# Worked trials: a three-helix minibinder against UPF0102 protein DCR23_03195

The target is UPF0102 protein DCR23_03195 from Clostridia; the sequence shown may be one domain of it.

Target sequence: MDKAYIGAYGEFLTGRYLRDNGCEILDANYRCRLGEVDIIAADSKYIAFVEVKTRKKDSLIKASDAVDYNKRKRIIATAQFYLSKNPSSLQPRFDVAEVYLDGYRADKFNYIKNAYTAENF

The site combines a helical face, a strand edge and two loop residues. Target helix residues Y5, A8, Y9 and F12 offer a mostly nonpolar, aromatic surface, with R16, R19 and D20 adding charge further along. Strand residues I25 to A28 and R31 lie beside them, with N29 and Y104 in loops.

The binder is an 89-residue minibinder. Its helix 1 and helix 2 touch the target.

Starting binder: MSEEELDRIEDKFMRMIIKAFFELFERLRSLDISEEQDKMIQEVLHRIIGRYGLKALRVKDKEELEKVKEEFESEAKSIAEEFEEEIKD

Folding the sequences together gives this model.
Amino acid sequence: MDKAYIGAYGEFLTGRYLRDNGCEILDANYRCRLGEVDIIAADSKYIAFVEVKTRKKDSLIKASDAVDYNKRKRIIATAQFYLSKNPSSLQPRFDVAEVYLDGYRADKFNYIKNAYTAENF
Amino acid sequence: MSEEELDRIEDKFMRMIIKAFFELFERLRSLDISEEQDKMIQEVLHRIIGRYGLKALRVKDKEELEKVKEEFESEAKSIAEEFEEEIKD
């Protein structure tokens, strides 16, 4: 299955999870010059900047691998830019969704709240 | 409409847009594209699939989903034409 399909479907399933768990989905694939964030979602207390890691269920590459330092820096910078244009009283949070797909179904889904923190928030 | 019925409609829509983009991508690849063009096409398709997936998650009924489907079909046609022109140049 094509790489674009896998990632997009993982993001769709993560978005549905967030919606069904009381979040409003504010944006998807938000991009600026500094980087990109897969999903931006909010509930009554937090605004979450979500990275979605998707693999096929038989993949040798695991979605549980940590978000590397450089990618974390770009996501944090992008979130700061987003908040400068879209002020919010909610607490920022950086989450990771780990998705393993079996066709059109999530074989395994793990949502990790507060997977890493920003040094300068 | 029940949550279960809405989920089935959302899944059907998502499979439809993925299939449409697979077919578009294969058509564009048959034009002997470069690695850079291949990467750019994949990135654009990923963003479009993600955007329409998010729109589908926001609809409240089938009528709203049909509007999202119409928007998708129009944009997919425009994207196909734009890429084909760029490849010919």

Nothing here was measured in a laboratory: the structures and the binding effects are all computational predictions. Each trial is compared with the baseline, the best design so far.

## Trial 1: M14P and F25N

Q: Tell me whether M14P together with F25N affects how the binder binds the target.

A: It seems to: predicted binding weakens by a large margin, and the baseline stays as it was. In the baseline, binder M14 on helix 1 rests against target Y9 and F12, while binder F25 only grazes target D2. With both replacements, neither new residue has a reliably modelled position. Proline disfavors the middle of a helix, so M14P may disturb helix 1, but the pair was not separated.

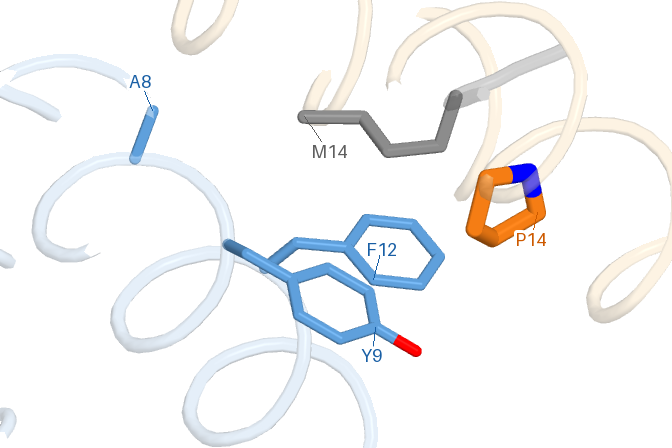
Close-up of M14P near target residues A8, Y9 and F12, with the old side chain in gray, the new one in orange and the target in blue. Here and below, any dashes link polar atoms that lie close in one sampled model; the description keeps to bonds found in a majority of the models.

## Trial 2: D7Y

Q: With respect to the target, does the D7Y variant bind more tightly than the baseline?

A: Yes, it is predicted to bind more tightly, and it becomes the new baseline. Binder D7, on helix 1, makes a backbone hydrogen bond to target R16 and a salt bridge with R19, but its negative charge also sits close to target D20. Y7 gives up those bonds, lies against R16 and D20, and hydrogen-bonds to D20. Relief of the repulsion between two acids is a likely reason. Elsewhere, binder R58 loses its hydrogen bond to the backbone of target I25.

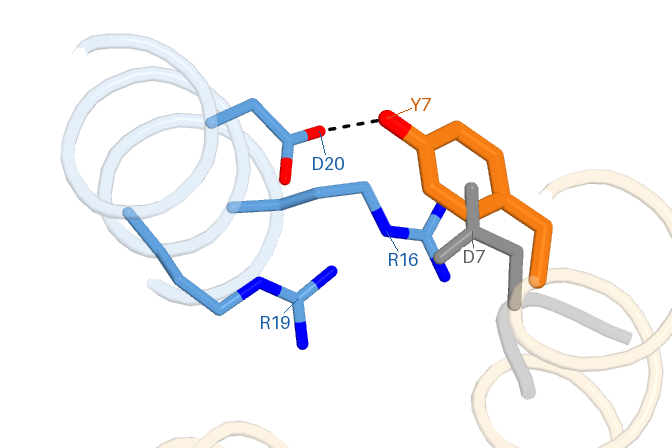
Close-up of D7Y with target residues R16, R19 and D20.

## Trial 3: F22Y and L57F

Q: State whether F22Y with L57F is favourable or unfavourable for binding.

A: Unfavourable, by a large predicted margin; the baseline is kept. Binder F22 on helix 1 touches target M1, and Y22 touches D2 and Y5 instead. On helix 2, binder L57 nestles against target F12, G15 and R16 and makes a backbone hydrogen bond to R19. F57 keeps those neighbors and adds contact with R19, but the backbone bond is gone. The bulkier ring may fit less well there, though the contacts do not fully explain so large a drop, and the two replacements cannot be told apart.

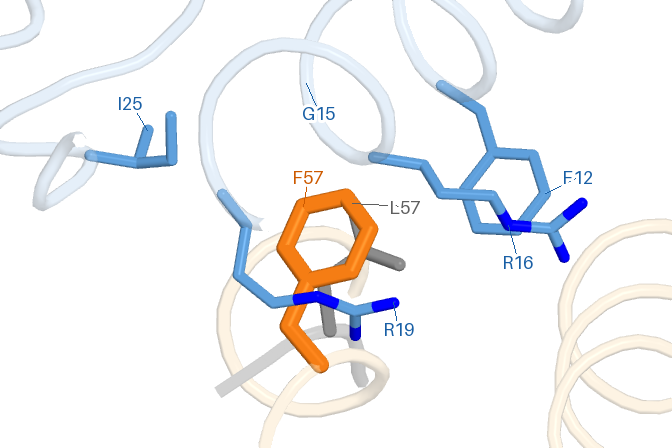
Close-up of L57F with target residues F12, G15, R16, R19 and I25.

## Trial 4: E3K and L54I

Q: Tell me whether E3K together with L54I affects how the binder binds the target.

A: It seems to: predicted binding improves, and both replacements are carried forward. Binder E3, near the start of helix 1, places a negative charge close to target D20; K3 reverses that charge, although its contact with D20 is marginal. On helix 2, L54 and I54 both lie against target I25 and A28. Removing the like charge near D20 may help, but the pair was tried only together, so neither gets sole credit.

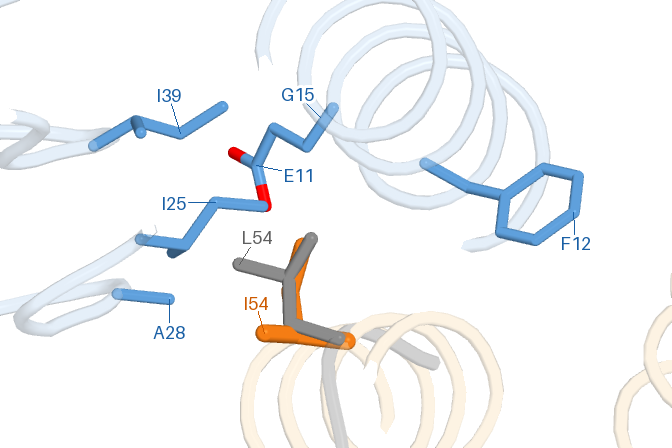
Close-up of L54I with target residues E11, F12, G15, I25, A28 and I39.

## Trial 5: E10Y

Q: With respect to the target, does the E10Y variant bind more tightly than the baseline?

A: No; binding is predicted to be far weaker, and the baseline stands. Binder E10 on helix 1 lies along target F12 and forms salt bridges with R16 and R19. The model gives no dependable placement for Y10, so its new contacts cannot be read. Tyrosine is much bulkier than glutamate, and may simply not fit in the same space.

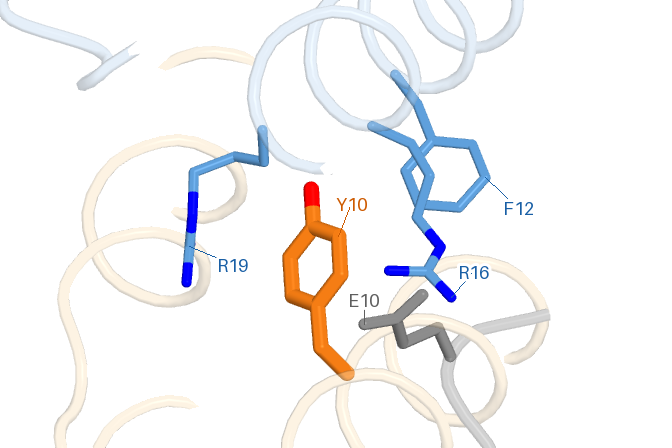
Close-up of E10Y with target residues F12, R16 and R19.

## Trial 6: M14I, Q42F and A56I

Q: State whether M14I, Q42F and A56I, made together, are favourable or unfavourable for binding.

A: Favourable, according to the prediction; all three enter the new baseline. On helix 1, I14 keeps M14's contacts with target Y9 and F12. On helix 2, Q42 has only slight contact with target K3 and A4, whereas F42 sits firmly against A4; A56 has no steady contact, whereas I56 reaches F12. The added nonpolar contact may help, but no single replacement is isolated.

The binder also shifts on the target. Binder D11 gains a hydrogen bond to Y9, I18 meets A8 and E43 meets R31, while Y7 loses contact with D20 and H46 with G7 and A8.

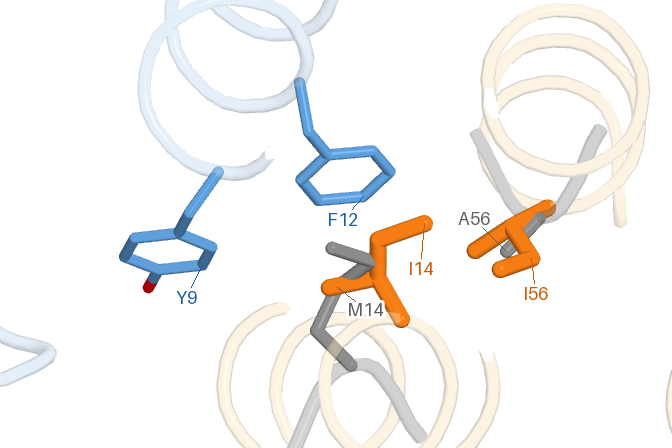
Close-up of M14I and A56I with target residues Y9 and F12.

## Trial 7: I18M

Q: Tell me whether I18M affects how the binder binds the target.

A: It seems to: predicted binding weakens greatly, and the baseline is unchanged. Binder I18, on helix 1, sits among target Y5, A8 and Y9. M18 keeps the two tyrosines and reaches Y104, but loses A8. Nearby, E10 loses F12, D11 loses its hydrogen bond to Y9 and E43 loses R31. Methionine is longer and more flexible than isoleucine, so it may fill this spot less neatly.

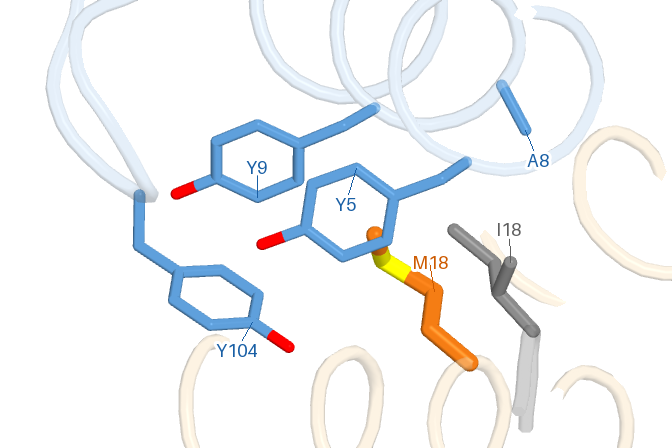
Close-up of I18M with target residues Y5, A8, Y9 and Y104.

## Trial 8: Y7F

Q: With respect to the target, does the Y7F variant bind more tightly than the baseline?

A: No, predicted binding is essentially unchanged, and the baseline keeps Y7. The replacement removes only the hydroxyl group. F7 retains the backbone hydrogen bond to target R16 and the contact with its side chain, but loses the hydrogen bond to D20. That bond therefore seems to add little to the prediction.

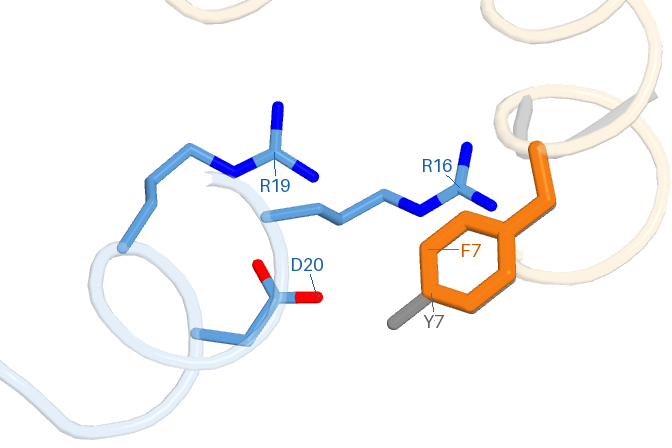
Close-up of Y7F with target residues R16, R19 and D20.

## Trial 9: Y7F, R15K and F42M

Q: State whether Y7F, R15K and F42M, made together, are favourable or unfavourable for binding.

A: Unfavourable, by prediction; the baseline remains. F7 still touches target R16, now without the backbone hydrogen bond. Binder R15 on helix 1 hydrogen-bonds to the backbone of target Y104 and lies against that residue; K15 touches Y9 and Y104 but lacks the bond. M42 keeps F42's contact with A4. Since Y7F alone is neutral in trial 8, suspicion falls on R15K, F42M or the combination. The lost R15 bond is one plausible cause.

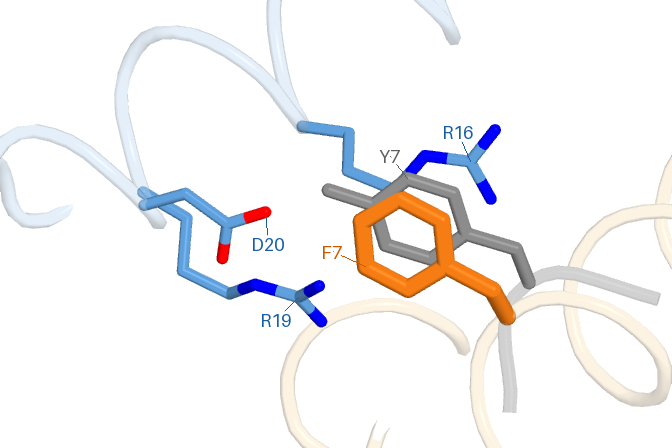
Close-up of Y7F, from the triple replacement, with target residues R16, R19 and D20.

## Trial 10: Y7D and K69R

Q: Tell me whether Y7D together with K69R affects how the binder binds the target.

A: It doesn't appear to; predicted binding stays about the same, as does the baseline. D7 keeps the backbone hydrogen bond to target R16 and adds a salt bridge with it, but returns a negative charge to the neighborhood of D20. Binder K3 now forms a salt bridge with D20, though it also comes near the like-charged R19. These gains and costs may cancel. Position 69, on helix 3, has no steady target contact before or after.

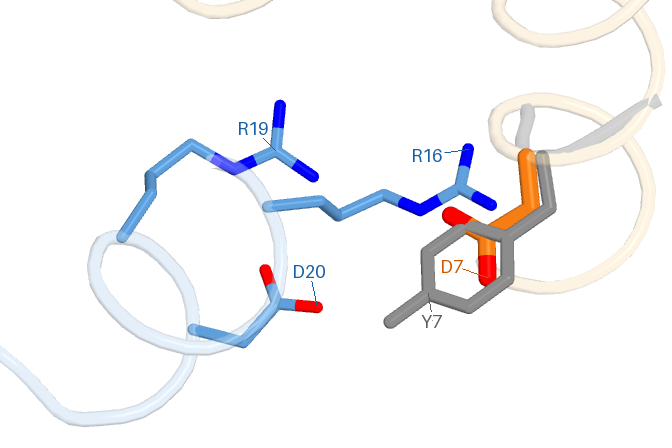
Close-up of Y7D, made alongside K69R, with target residues R16, R19 and D20.

## Trial 11: Y7D

Q: With respect to the target, does the Y7D variant alone bind more tightly than the baseline?

A: No, binding is predicted to be essentially unchanged, and Y7 stays in the baseline. The contacts largely repeat trial 10: D7 pairs with target R16 but sits near D20, and binder K3 bridges to D20. Binder R15 also touches Y9. With a lysine at position 3, an acid at position 7 may be better tolerated than it was beside E3.

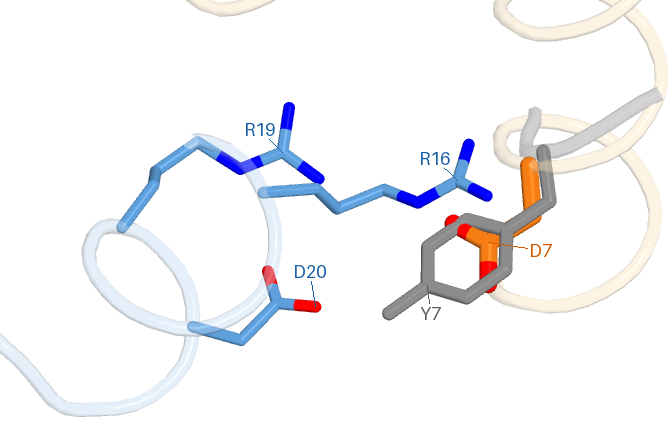
Close-up of Y7D alone with target residues R16, R19 and D20.

## Trial 12: H46Y

Q: State whether H46Y is favourable or unfavourable for binding.

A: Neither; it looks neutral in the prediction, and the baseline keeps H46. On helix 2, H46 hydrogen-bonds to target E11 and N29, with a further backbone bond to N29. Y46 keeps the bond to E11 and the backbone bond to N29, and its side chain bonds to the backbone of A8 while touching A8, E11 and N29. Both side chains are aromatic with polar groups, so one set of contacts may substitute for the other.

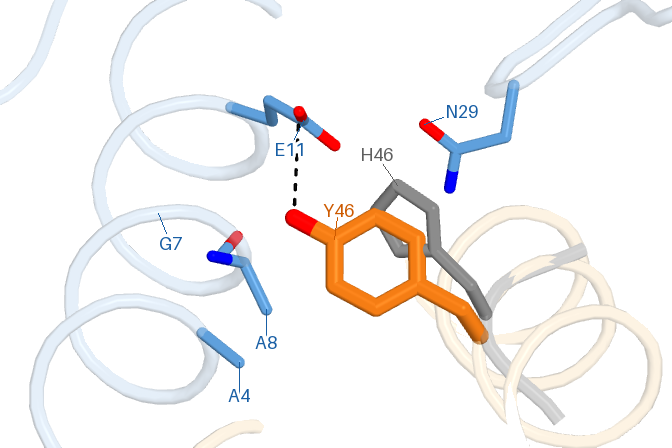
Close-up of H46Y with target residues A4, G7, A8, E11 and N29.

## Trial 13: I18M, E43N and K67A

Q: Tell me whether I18M, E43N and K67A together affect how the binder binds the target.

A: They seem to: predicted binding weakens, and the baseline holds. Here M18 keeps all of I18's neighbors, target Y5, A8 and Y9. On helix 2, E43 has a salt bridge with target R31, which N43 exchanges for a hydrogen bond. Position 67, on helix 3, has no steady contact either way. Trial 7 makes I18M the leading suspect, perhaps through poorer fit, but this trial does not isolate it.

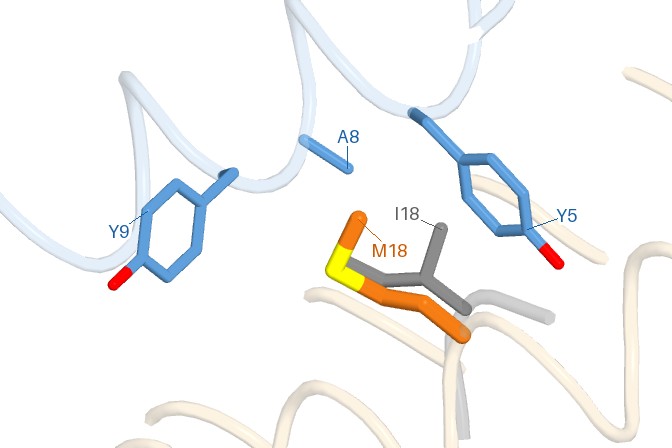
Close-up of I18M, from the triple replacement, with target residues Y5, A8 and Y9.

## Trial 14: I18R and H46Y

Q: With respect to the target, does the variant with I18R and H46Y bind more tightly than the baseline?

A: No; binding is predicted to be far weaker, and the baseline is retained. R18 touches target Y5 and Y104 but loses A8 and Y9. Y46 keeps its hydrogen bond to E11 and meets A4, G7 and A8, but loses N29. The binder shifts, and D11's hydrogen bond to Y9 and R15's contact with Y104 disappear. H46Y alone is neutral in trial 12, so I18R is the likelier cause: a charged side chain suits this largely nonpolar spot poorly.

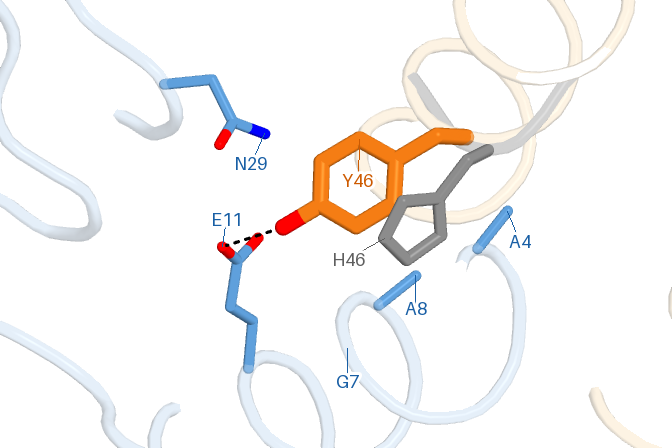
Close-up of H46Y, with the old binder laid onto the new pose, and target residues A4, G7, A8, E11 and N29.

## Trial 15: Y7F and E43N

Q: State whether Y7F with E43N is favourable or unfavourable for binding.

A: Neither; the pair looks neutral by prediction, and the baseline stays. F7 again keeps its backbone hydrogen bond to target R16 and loses the bond to D20. N43 stays against R31, with a hydrogen bond in place of the salt bridge. A polar, uncharged side chain seems sufficient at position 43.

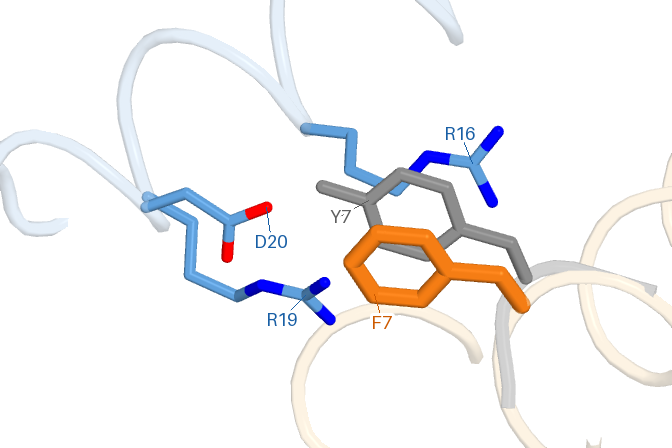
Close-up of Y7F, made alongside E43N, with target residues R16, R19 and D20.

## Trial 16: E10Q

Q: Tell me whether E10Q affects how the binder binds the target.

A: It doesn't appear to; predicted binding is about the same, and E10 remains in the baseline. Q10 replaces the salt bridges to target R16 and R19 with a hydrogen bond to R16, and loses contact with F12. Glutamine is close to glutamate in size and still polar, which may be why it is tolerated where tyrosine is not.

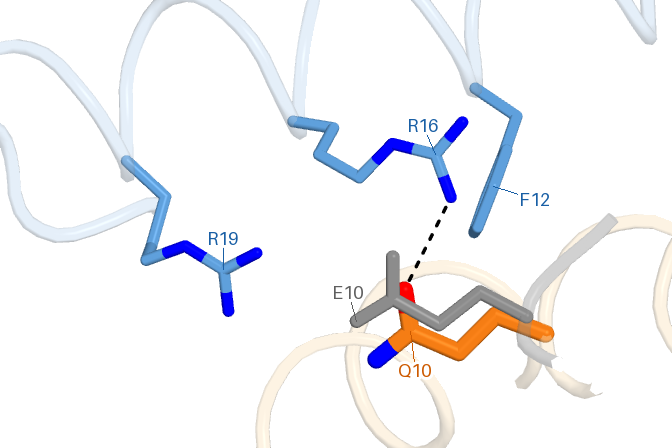
Close-up of E10Q with target residues F12, R16 and R19.

## Trial 17: E43A

Q: With respect to the target, does the E43A variant bind more tightly than the baseline?

A: No, predicted binding is essentially unchanged, and the baseline keeps E43. A43 still touches target R31 but cannot form the salt bridge. As with E43N, losing that charge pair costs little in the prediction.

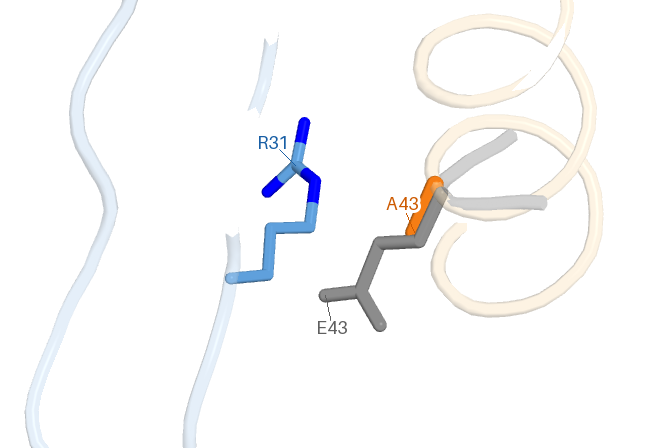
Close-up of E43A with target residue R31.

## The best design

The overall best is the baseline set in trial 6, carrying E3K, D7Y, M14I, Q42F, L54I and A56I. It is predicted to bind far better than the starting design; whether it binds in reality is unknown.

Final binder: MSKEELYRIEDKFIRMIIKAFFELFERLRSLDISEEQDKMIFEVLHRIIGRYGIKILRVKDKEELEKVKEEFESEAKSIAEEFEEEIKD

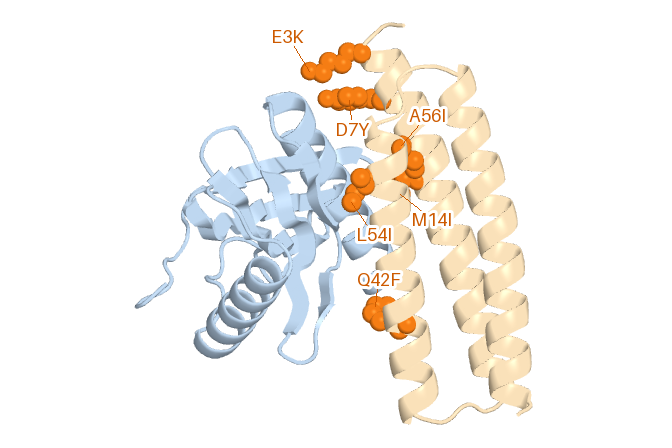
The whole final complex, with the target in pale blue, the binder in pale orange and the side chains that differ from the start as orange spheres.

## What this target wants from a binder

The predictions favor a compact nonpolar core against the target's helical face. Position 18 is the most sensitive: isoleucine suits Y5, A8 and Y9, while methionine and arginine are best avoided. Position 14 accepts methionine or isoleucine against Y9 and F12; proline is a poor choice within this helix, though it was tried only alongside F25N. On helix 2, the predictions favor leucine at 57, isoleucine at 56 and phenylalanine at 42, with doubt because their replacements came in groups. Position 54 keeps the same contacts with leucine or isoleucine.

Around the charged end, position 10 wants a side chain of glutamate's size, charged or merely polar, and not tyrosine. Near D20, avoid crowding acids together: lysine at 3 looks helpful, and with it in place position 7 accepts tyrosine, phenylalanine or aspartate. Arginine at 15 is worth keeping for its bond to Y104's backbone, although its value was not isolated.

Some positions are forgiving. Position 46 takes histidine or tyrosine, and position 43 takes glutamate, asparagine or alanine. A visible hydrogen bond or salt bridge is thus no guarantee of a predicted gain; fit against the nonpolar surface appears to matter more.